Engineer: The target is large ribosomal subunit protein bL17: MKHRVDGRKLGRKTEARIALLRTLSKQLVIHGEVETTLPKAKELKRFADKLVTHAKSKELHDIRLVEKHLGDRELVKKLTDEIAPRFAEVNGGYTTVLKTGFRKGDGAPTAIVRWSK

The starting nanobody, numbered sequentially along its chain, is: QVQLQESGGGLVQAGGSLRLSCAASGSTFSIDLYGWYRQAPGKEREFVAGIIGLRYTKYADSVKGRFTISRDNAKNTVYLQMNSLKPEDTAVYYCAVRPYREGYYVGYGEEDFDYWGQGTQVTVSS

Co-folded model of the target and the binder:
């Protein structure tokens, strides 16, 4: 869903969703994998695959987008210098979703998102 | 096809330690599930420990706190560190793996593993 044009008003659900994806992406960069619910894992896969695409290009605009989402120069460096080079010869499919079962409390489906390499 | 070779078994005194290794070779598709099973004489094979991904582990109740599973992705190797060994840990230990399968849930039942090693004997004397 796109931001509204009416200026500075962003949807609260959109802001929260982006903040969640940023948090999950940071954990993915830090640990190489992250566990969450299956719907969130699928969203993270799309979001993180785009981050890797930007990190592979090395162009200033793309690196600035990565910095915007990760918010930490060490995490940006790890993504661009350590993780993204693993995927130099492929386009897309940088993350893999492993379905792991169901959470005990509410039965929500769970998954792990990891780098494919 | 994936081939598995266990090593590190042997005879050890109660209270001692052993480290089992299982090297995977052949097809190197991403392996997302490693498991260790064991079978004592006259008993059914039972789950010991498993690891999904890099750090999501599960242990049989009988080994929690004493055994640690880990893996080395660069070497396609899974390890089982066995501490505070007891005579009831005596068994043949098998490693097992499952390559990633899109659309399937990852489980720790015997039917969830595609490839099995030939086993390594662990004997714990009292």
């Amino acid at each position: 869903m796109k931001h509204r044009v009416d200026g500075r008003k962003l949807g609260r659900k959109t802001e929260a969703r982006i903040a969640l994806l940023r948090t999950l992406s940071k954990q993915l960069v830090i640990h190489g994998e992250v566990e969450t619910t299956l719907p969130k894992a699928k969203e993270l896969k799309r979001f993180a695959d785009k981050l890797v695409t930007h990190a592979k290009s090395k162009e200033l605009h793309d690196i600035r987008l990565v910095e915007k989402h990760l918010g930490d120069r060490e995490l940006v460096k790890k993504l661009t210098d350590e993780i993204a080079p693993r995927f130099a010869e492929v386009n897309g499919g940088y993350t893999t979703v492993l379905k792991t079962g169901f959470r005990k409390g509410d039965g929500a489906p769970t998954a792990i998102v990891r780098w494919s390499k | 096809q994936v081939q598995l070779q266990e090593s590190g078994g042997g005879l050890v005194q109660a209270g001692g330690s052993l480290r089992l290794s299982c090297a995977a070779s052949g097809s190197t598709f991403s392996i997302d599930l490693y498991g260790w099973y064991r079978q004592a004489p006259g008993k059914e094979r039972e789950f010991v420990a498993g690891i999904i991904g890099l750090r999501y582990t599960k242990y049989a109740d009988s080994v929690k706190g004493r055994f640690t599973i880990s893996r080395d992705n660069a070497k396609n190797t899974v390890y089982l560190q066995m501490n505070s060994l007891k005579p009831e840990d005596t068994a043949v230990y098998y490693c097992a793996v499952r390559p990633y399968r899109e659309g399937y849930y990852v489980g720790y039942g015997e039917e969830d593993f595609d490839y099995w090693g030939q086993g390594t004997q662990v004997t714990v004397s009292s």

Analyst: The structures and binding effects here are plausible, but all are computed rather than measured.

Engineer: Can the Ser30Asn/Asp32Pro/Tyr100Arg variant out-bind the starting nanobody?

Analyst: No, it is predicted to fall short. In the starting binder's CDR1, Ser30 hydrogen-bonds to target Arg114, while Asp32 forms a salt bridge with that arginine and rests against target Leu98. In CDR3, Tyr100 lies against target Thr96 and Leu98. The variant has no reliable pose, and no single change can be blamed.

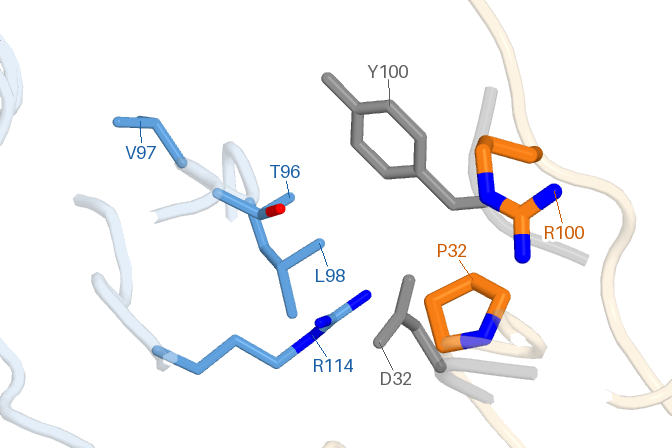
Tyr100Arg and Asp32Pro are overlaid on the earlier pose, with old side chains gray, new ones orange, and target Thr96, Leu98 and Arg114 blue. Only one of the repeated predictions is pictured each time, with dashes for its possible hydrogen bonds; the discussion ignores those that don't recur across predictions.

Engineer: Does Tyr100Arg alone weaken the interaction?

Analyst: Yes, it weakens the predicted interaction. The arginine cannot be placed with confidence, but it replaces a ring that covers target Thr96 and Leu98. A flexible, positive side chain probably suits that partly nonpolar patch poorly, especially with target Arg114 nearby.

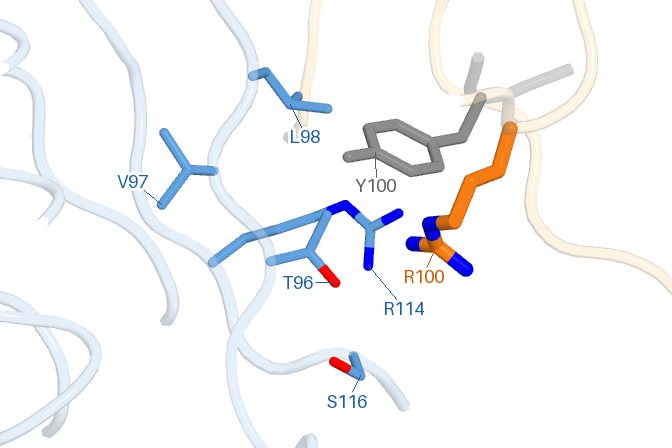
Tyr100Arg is overlaid on the earlier pose beside target Thr96, Leu98 and Arg114.

Engineer: In the model, does Ile52Ser/Tyr100Ile/Tyr104Leu tighten or loosen the complex?

Analyst: It loosens the modelled complex. Binder Ile52, in CDR2, sits against target Thr100 and Ile112, whereas Tyr104, in CDR3, only grazes target Lys99. The new contacts are uncertain. Small, polar serine may give up useful nonpolar contact, but either CDR3 change could also contribute.

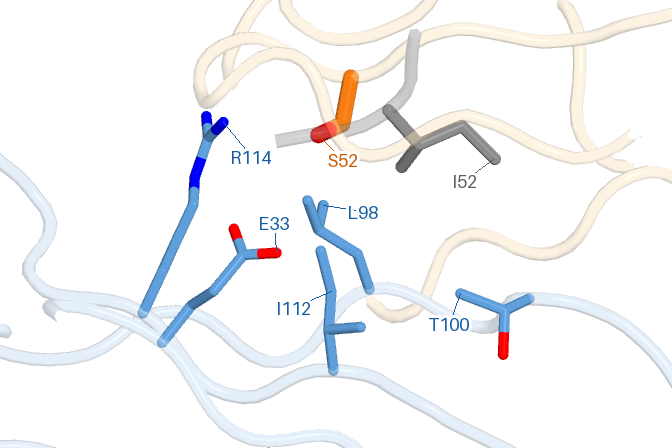
Ile52Ser is shown with target Leu98, Thr100 and Ile112.

Engineer: Is the binder improved by Tyr100Ser?

Analyst: It appears not; predicted binding worsens. No dependable pose emerges, but serine is probably too small and polar to replace the ring against target Leu98. Together with the arginine result, this suggests that binder position 100 needs some nonpolar surface.

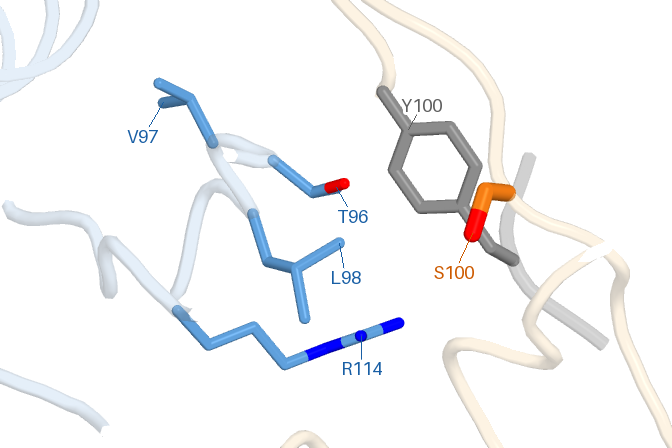
Tyr100Ser is shown with target Thr96, Val97, Leu98 and Arg114.

Engineer: Can Asp32Glu/Leu54Ile/Tyr105Asp out-bind the current lead, still the starting design?

Analyst: No, it falls short in the prediction. Binder Leu54, in CDR2, contacts target Gly32 and Glu33, and Tyr105, in CDR3, lies along target Lys99 through Phe102. Aspartate would offer that stretch much less surface than a ring does. That is only a possible cause, since the changes come together and the variant's placement is unresolved.

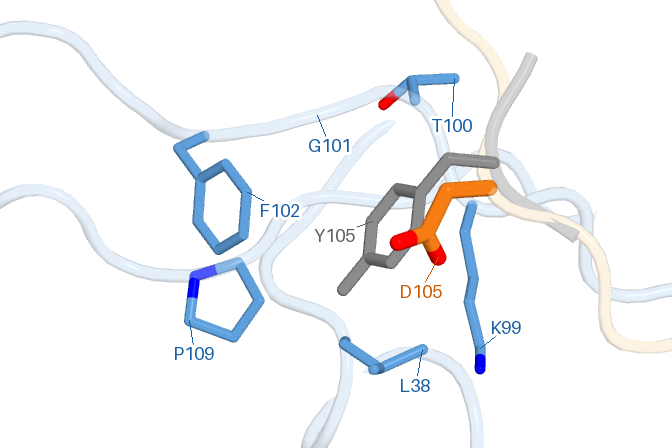
Tyr105Asp is shown with target Lys99, Thr100, Gly101 and Phe102.

Engineer: Does Asp32Lys weaken the interaction with the target?

Analyst: Yes, the computed interaction weakens. The binder's aspartate pairs with target Arg114, and lysine reverses its charge. Where the lysine settles is unclear, but trading a salt bridge for repulsion is the likely cost.

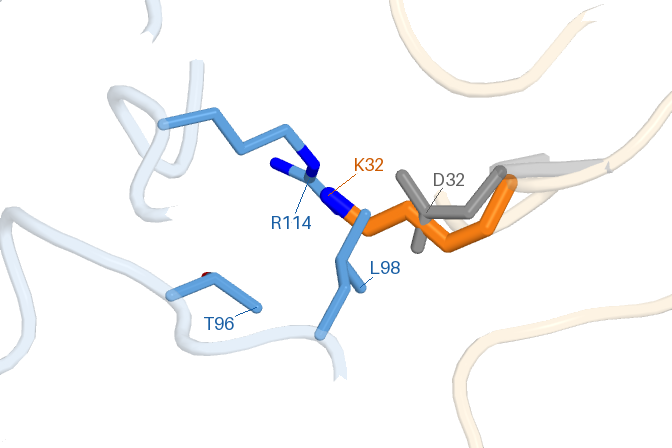
Asp32Lys is overlaid on the earlier pose beside target Thr96, Leu98 and Arg114.

Engineer: Does Ile52Val tighten or loosen the modelled complex?

Analyst: Neither; the modelled complex is about as stable as before. Isoleucine leans on target Thr100 and Ile112, while valine, one carbon smaller, only brushes target Leu98 and Ile112. Close packing here seems dispensable, at least with a nonpolar replacement. The current lead keeps Ile52.

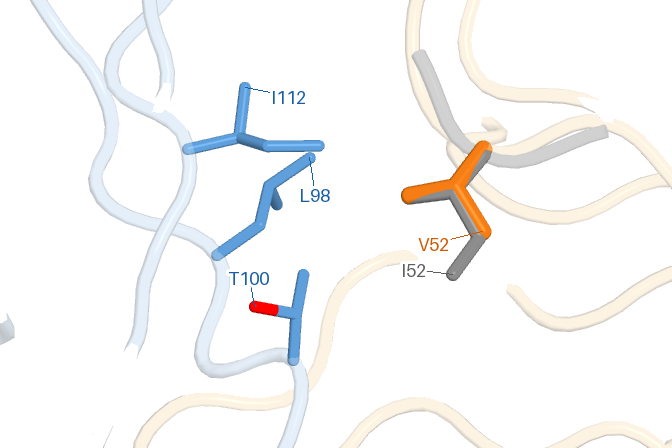
Ile52Val is shown with target Leu98, Thr100 and Ile112.

Engineer: Is the binder improved by Asp32Tyr/Leu54Ile/Tyr105Leu?

Analyst: It appears not; binding is expected to worsen. The binder gives up both the charge that pairs with target Arg114 and the ring along target Lys99 through Phe102, and it gains a differently branched side chain beside target Glu33. Any of these might matter, and there is no trustworthy pose to distinguish them.

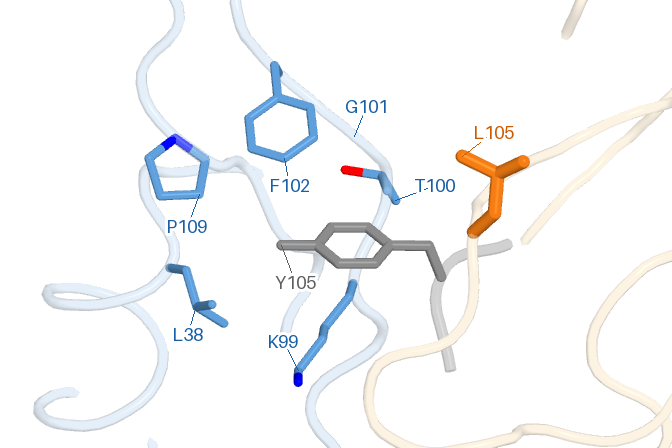
Tyr105Leu is overlaid on the earlier pose beside target Lys99 through Phe102.

Engineer: Can Tyr100Val/Tyr104Glu/Tyr105Trp out-bind the current lead?

Analyst: Yes, the prediction says it can, and all three changes carry forward. Binder Val100 keeps the contact with target Leu98 but lets go of Thr96, so a ring is not essential there. Binder Glu104 makes a backbone-to-backbone hydrogen bond with target Lys99, which the tyrosine only skimmed. Trp105 lays a larger ring along the same target stretch as its predecessor.

Elsewhere, binder Glu102 gains a salt bridge to target Lys45, settles against target Val97 and hydrogen-bonds to its backbone, while binder Arg55 loses its salt bridge to target Glu33. CDR3 may be seating better as a whole, though no single change can take the credit.

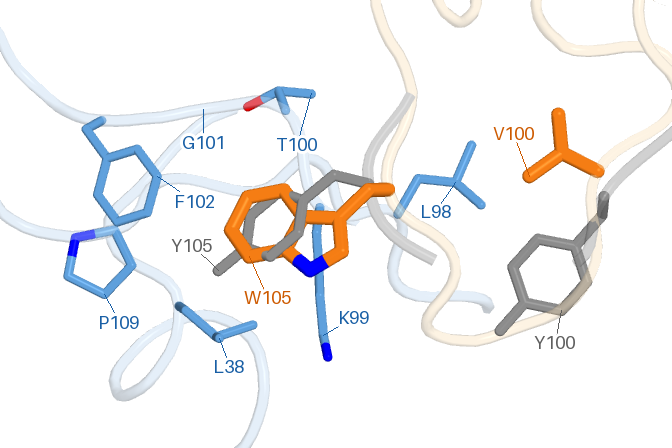
Tyr105Trp and Tyr100Val are shown with target Leu98 through Phe102.

Engineer: Does Leu54Gln/Glu102Arg/Trp105Arg weaken this new lead's interaction?

Analyst: Yes, it greatly weakens the predicted interaction, leaving no well-defined pose. Arginine at binder position 102 puts a positive charge where glutamate pairs with target Lys45. The design also removes the ring beside target Phe102 and the leucine against target Glu33. Repulsion and lost packing are both plausible causes.

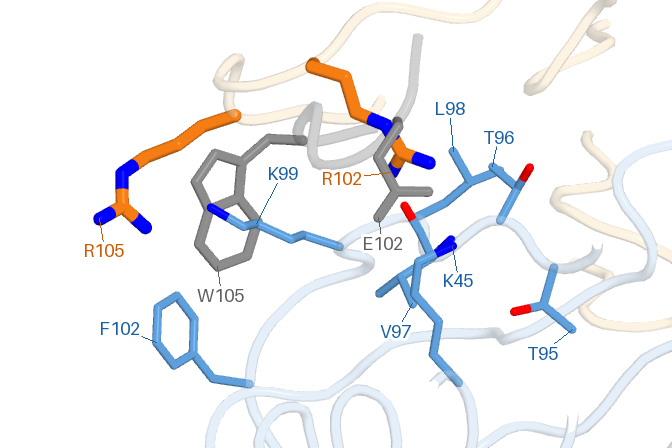
Trp105Arg and Glu102Arg are overlaid on the earlier pose beside target Lys45, Val97, Lys99 and Phe102.

Engineer: In the model, does Arg101Ser/Glu102Val/Gly103Lys tighten or loosen the complex?

Analyst: It loosens the modelled complex severely. Binder Arg101 hardly reaches target Leu98, but valine at 102 cannot reproduce the salt bridge to target Lys45. Binder Gly103 bonds backbone to backbone with target Val97, and adding a side chain might crowd that pairing. These remain inferences, because the new arrangement is uncertain.

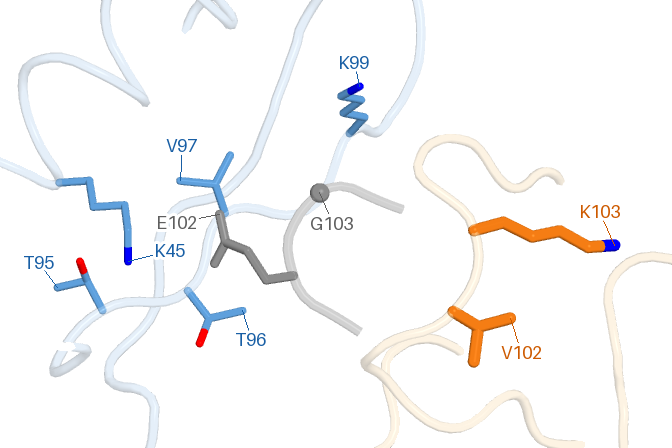
Glu102Val and Gly103Lys are overlaid on the earlier pose beside target Lys45, Thr96 and Val97.

Engineer: Is the binder improved by Tyr56Trp/Gly103Glu/Val106Lys?

Analyst: It appears not; predicted binding is far worse. In the current lead, CDR2's Tyr56 rests against target Glu35 and Ile112, while CDR3's Val106 contacts target Thr100 and pairs with the backbone of target Lys99. The variant cannot be reliably positioned. Replacing Gly103 and Val106 with long, charged residues may disturb the backbone pairing, though the bulkier tryptophan could also hurt.

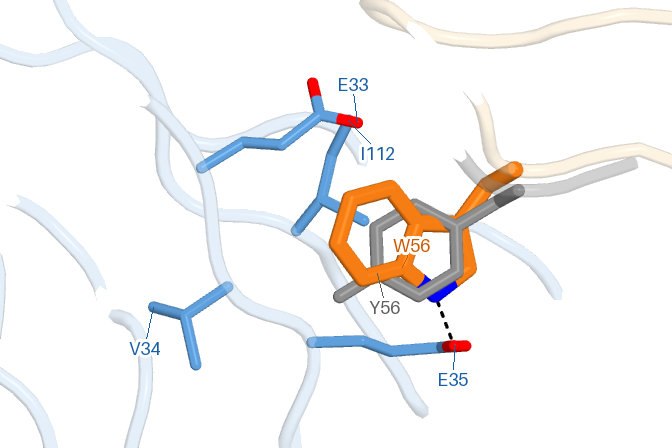
Tyr56Trp is shown with target Glu33, Glu35 and Ile112.

Engineer: Can the Glu102Asp variant out-bind the current lead?

Analyst: Yes, it is predicted to, and it becomes the current lead. Aspartate keeps the salt bridge to target Lys45, the contact with Thr96 and the hydrogen bond to Val97's backbone, while shedding glutamate's packing against Lys45 and Val97. Binder Arg55 also regains its salt bridge to target Glu33 and hydrogen-bonds to that residue's backbone. The same charge on a shorter side chain may let both loops settle more comfortably.

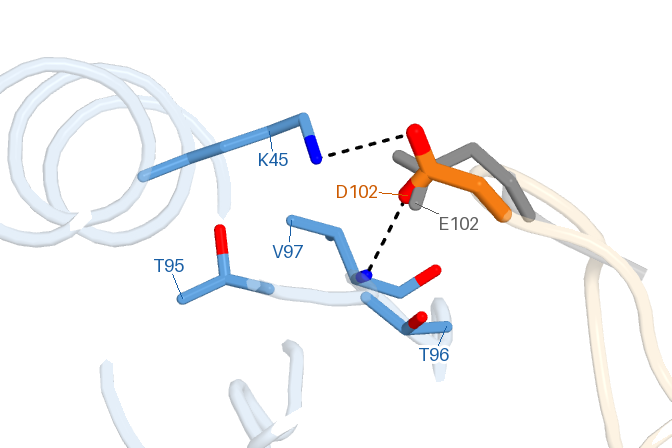
Glu102Asp is shown with target Lys45, Thr95, Thr96 and Val97.

Engineer: Does Leu54Phe/Arg101Ile/Val106Asn weaken the interaction?

Analyst: Yes, the computed interaction weakens sharply. Binder Leu54 fits against target Gly32 and Glu33, where phenylalanine may be too bulky. Asparagine makes binder position 106 polar beside target Thr100, while binder Arg101 has only glancing contacts to lose. Without a credible pose, the cause stays open.

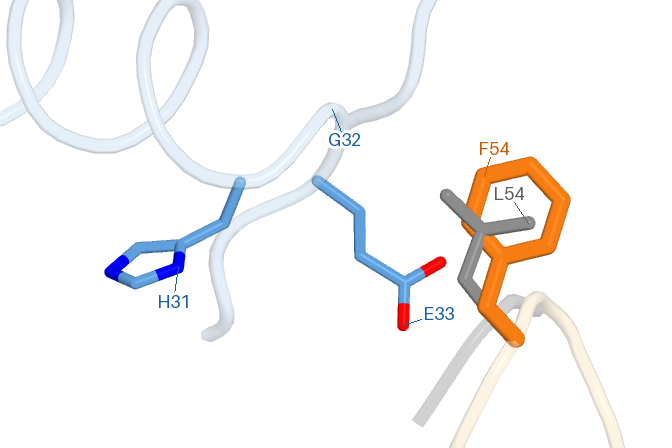
Leu54Phe is shown with target His31, Gly32 and Glu33.

Engineer: In the model, does Tyr34Ile tighten or loosen the complex?

Analyst: Neither; modelled binding is essentially unchanged. This CDR1 position makes no lasting contact with the target as either residue, which probably explains the tie. The current lead keeps Tyr34.

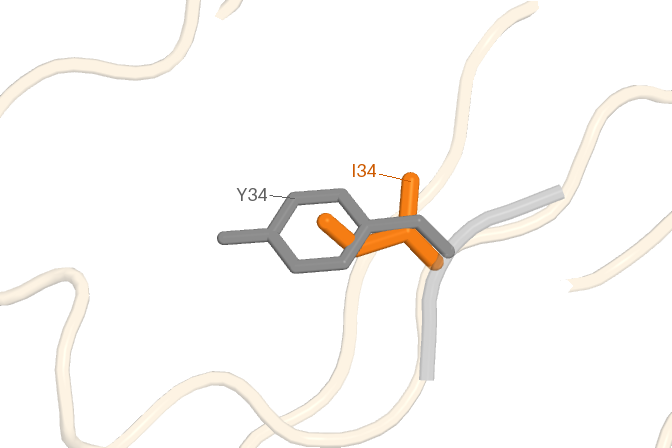
Tyr34Ile is shown with no target residue close enough to be drawn.

Engineer: Is the binder improved by Asp32Asn/Tyr56His/Arg101Glu?

Analyst: It appears so; predicted binding improves, and all three changes are kept. Binder Asn32 stays against target Leu98 and holds target Arg114 through a hydrogen bond in place of the salt bridge. Binder His56 retains the contact with target Ile112 but not those with Glu35 and Thr100. Binder Glu101, like the arginine before it, only grazes the target.

Framework Asn73 gains a hydrogen bond to target Arg114. Binder Arg55 now rests against target Glu33, losing the salt bridge and the bond to that residue's backbone. These mixed gains and losses do not clearly explain the improvement.

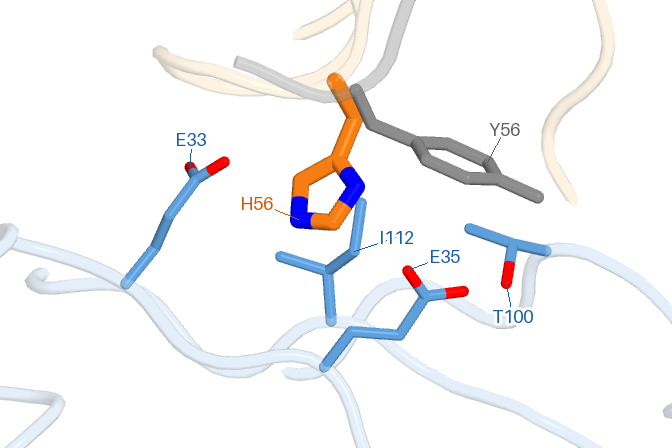
Tyr56His is shown with target Glu33, Glu35, Thr100 and Ile112.

Engineer: Which design is best overall?

Analyst: The one carrying Asp32Asn/Tyr56His/Tyr100Val/Arg101Glu/Glu102Asp/Tyr104Glu/Tyr105Trp. It is predicted to bind far better than the start, with moderate confidence in its interface. Its sequence is: QVQLQESGGGLVQAGGSLRLSCAASGSTFSINLYGWYRQAPGKEREFVAGIIGLRHTKYADSVKGRFTISRDNAKNTVYLQMNSLKPEDTAVYYCAVRPVEDGEWVGYGEEDFDYWGQGTQVTVSS

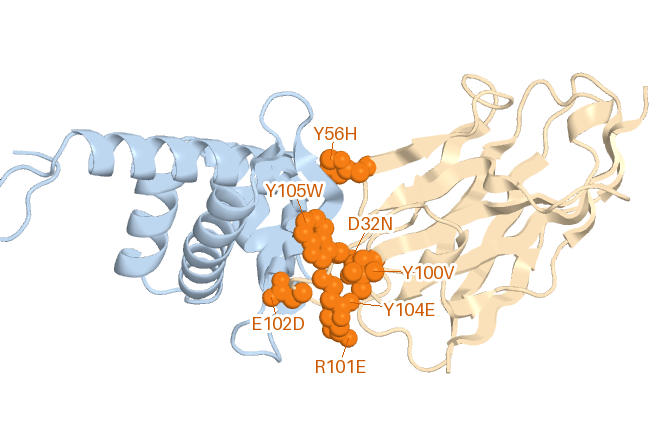
The final complex is shown with the target pale blue, the binder pale orange, and side chains that differ from the start as orange spheres.

Engineer: What does this target want from a binder?

Analyst: The predictions favor a CDR3 that pairs with the target strand at Val97 and Lys99, through the backbones of binder Gly103, Glu104 and Val106. They favor an acid at binder position 102 facing target Lys45, with aspartate over glutamate the only improvement traced to a single change. They also point to a nonpolar side chain at 100 against target Leu98, and a broad aromatic ring at 105 beside target Phe102.

In CDR2, the favored design sets Leu54 and Arg55 against target His31 through Glu33, and Ile52 and His56 against target Ile112, with valine tolerated at 52. Target Arg114 is met by an acid or a neutral hydrogen-bond acceptor at binder position 32, supported by framework Asn73, although framework Arg71 leaves a like charge nearby.

The clearest things to avoid in the binder are lysine at 32 and arginine or serine at 100. Removing the acid at 102 or the ring at 105, or replacing Leu54, Gly103 or Val106, also accompanies weaker predicted binding, though that evidence comes only from combined changes.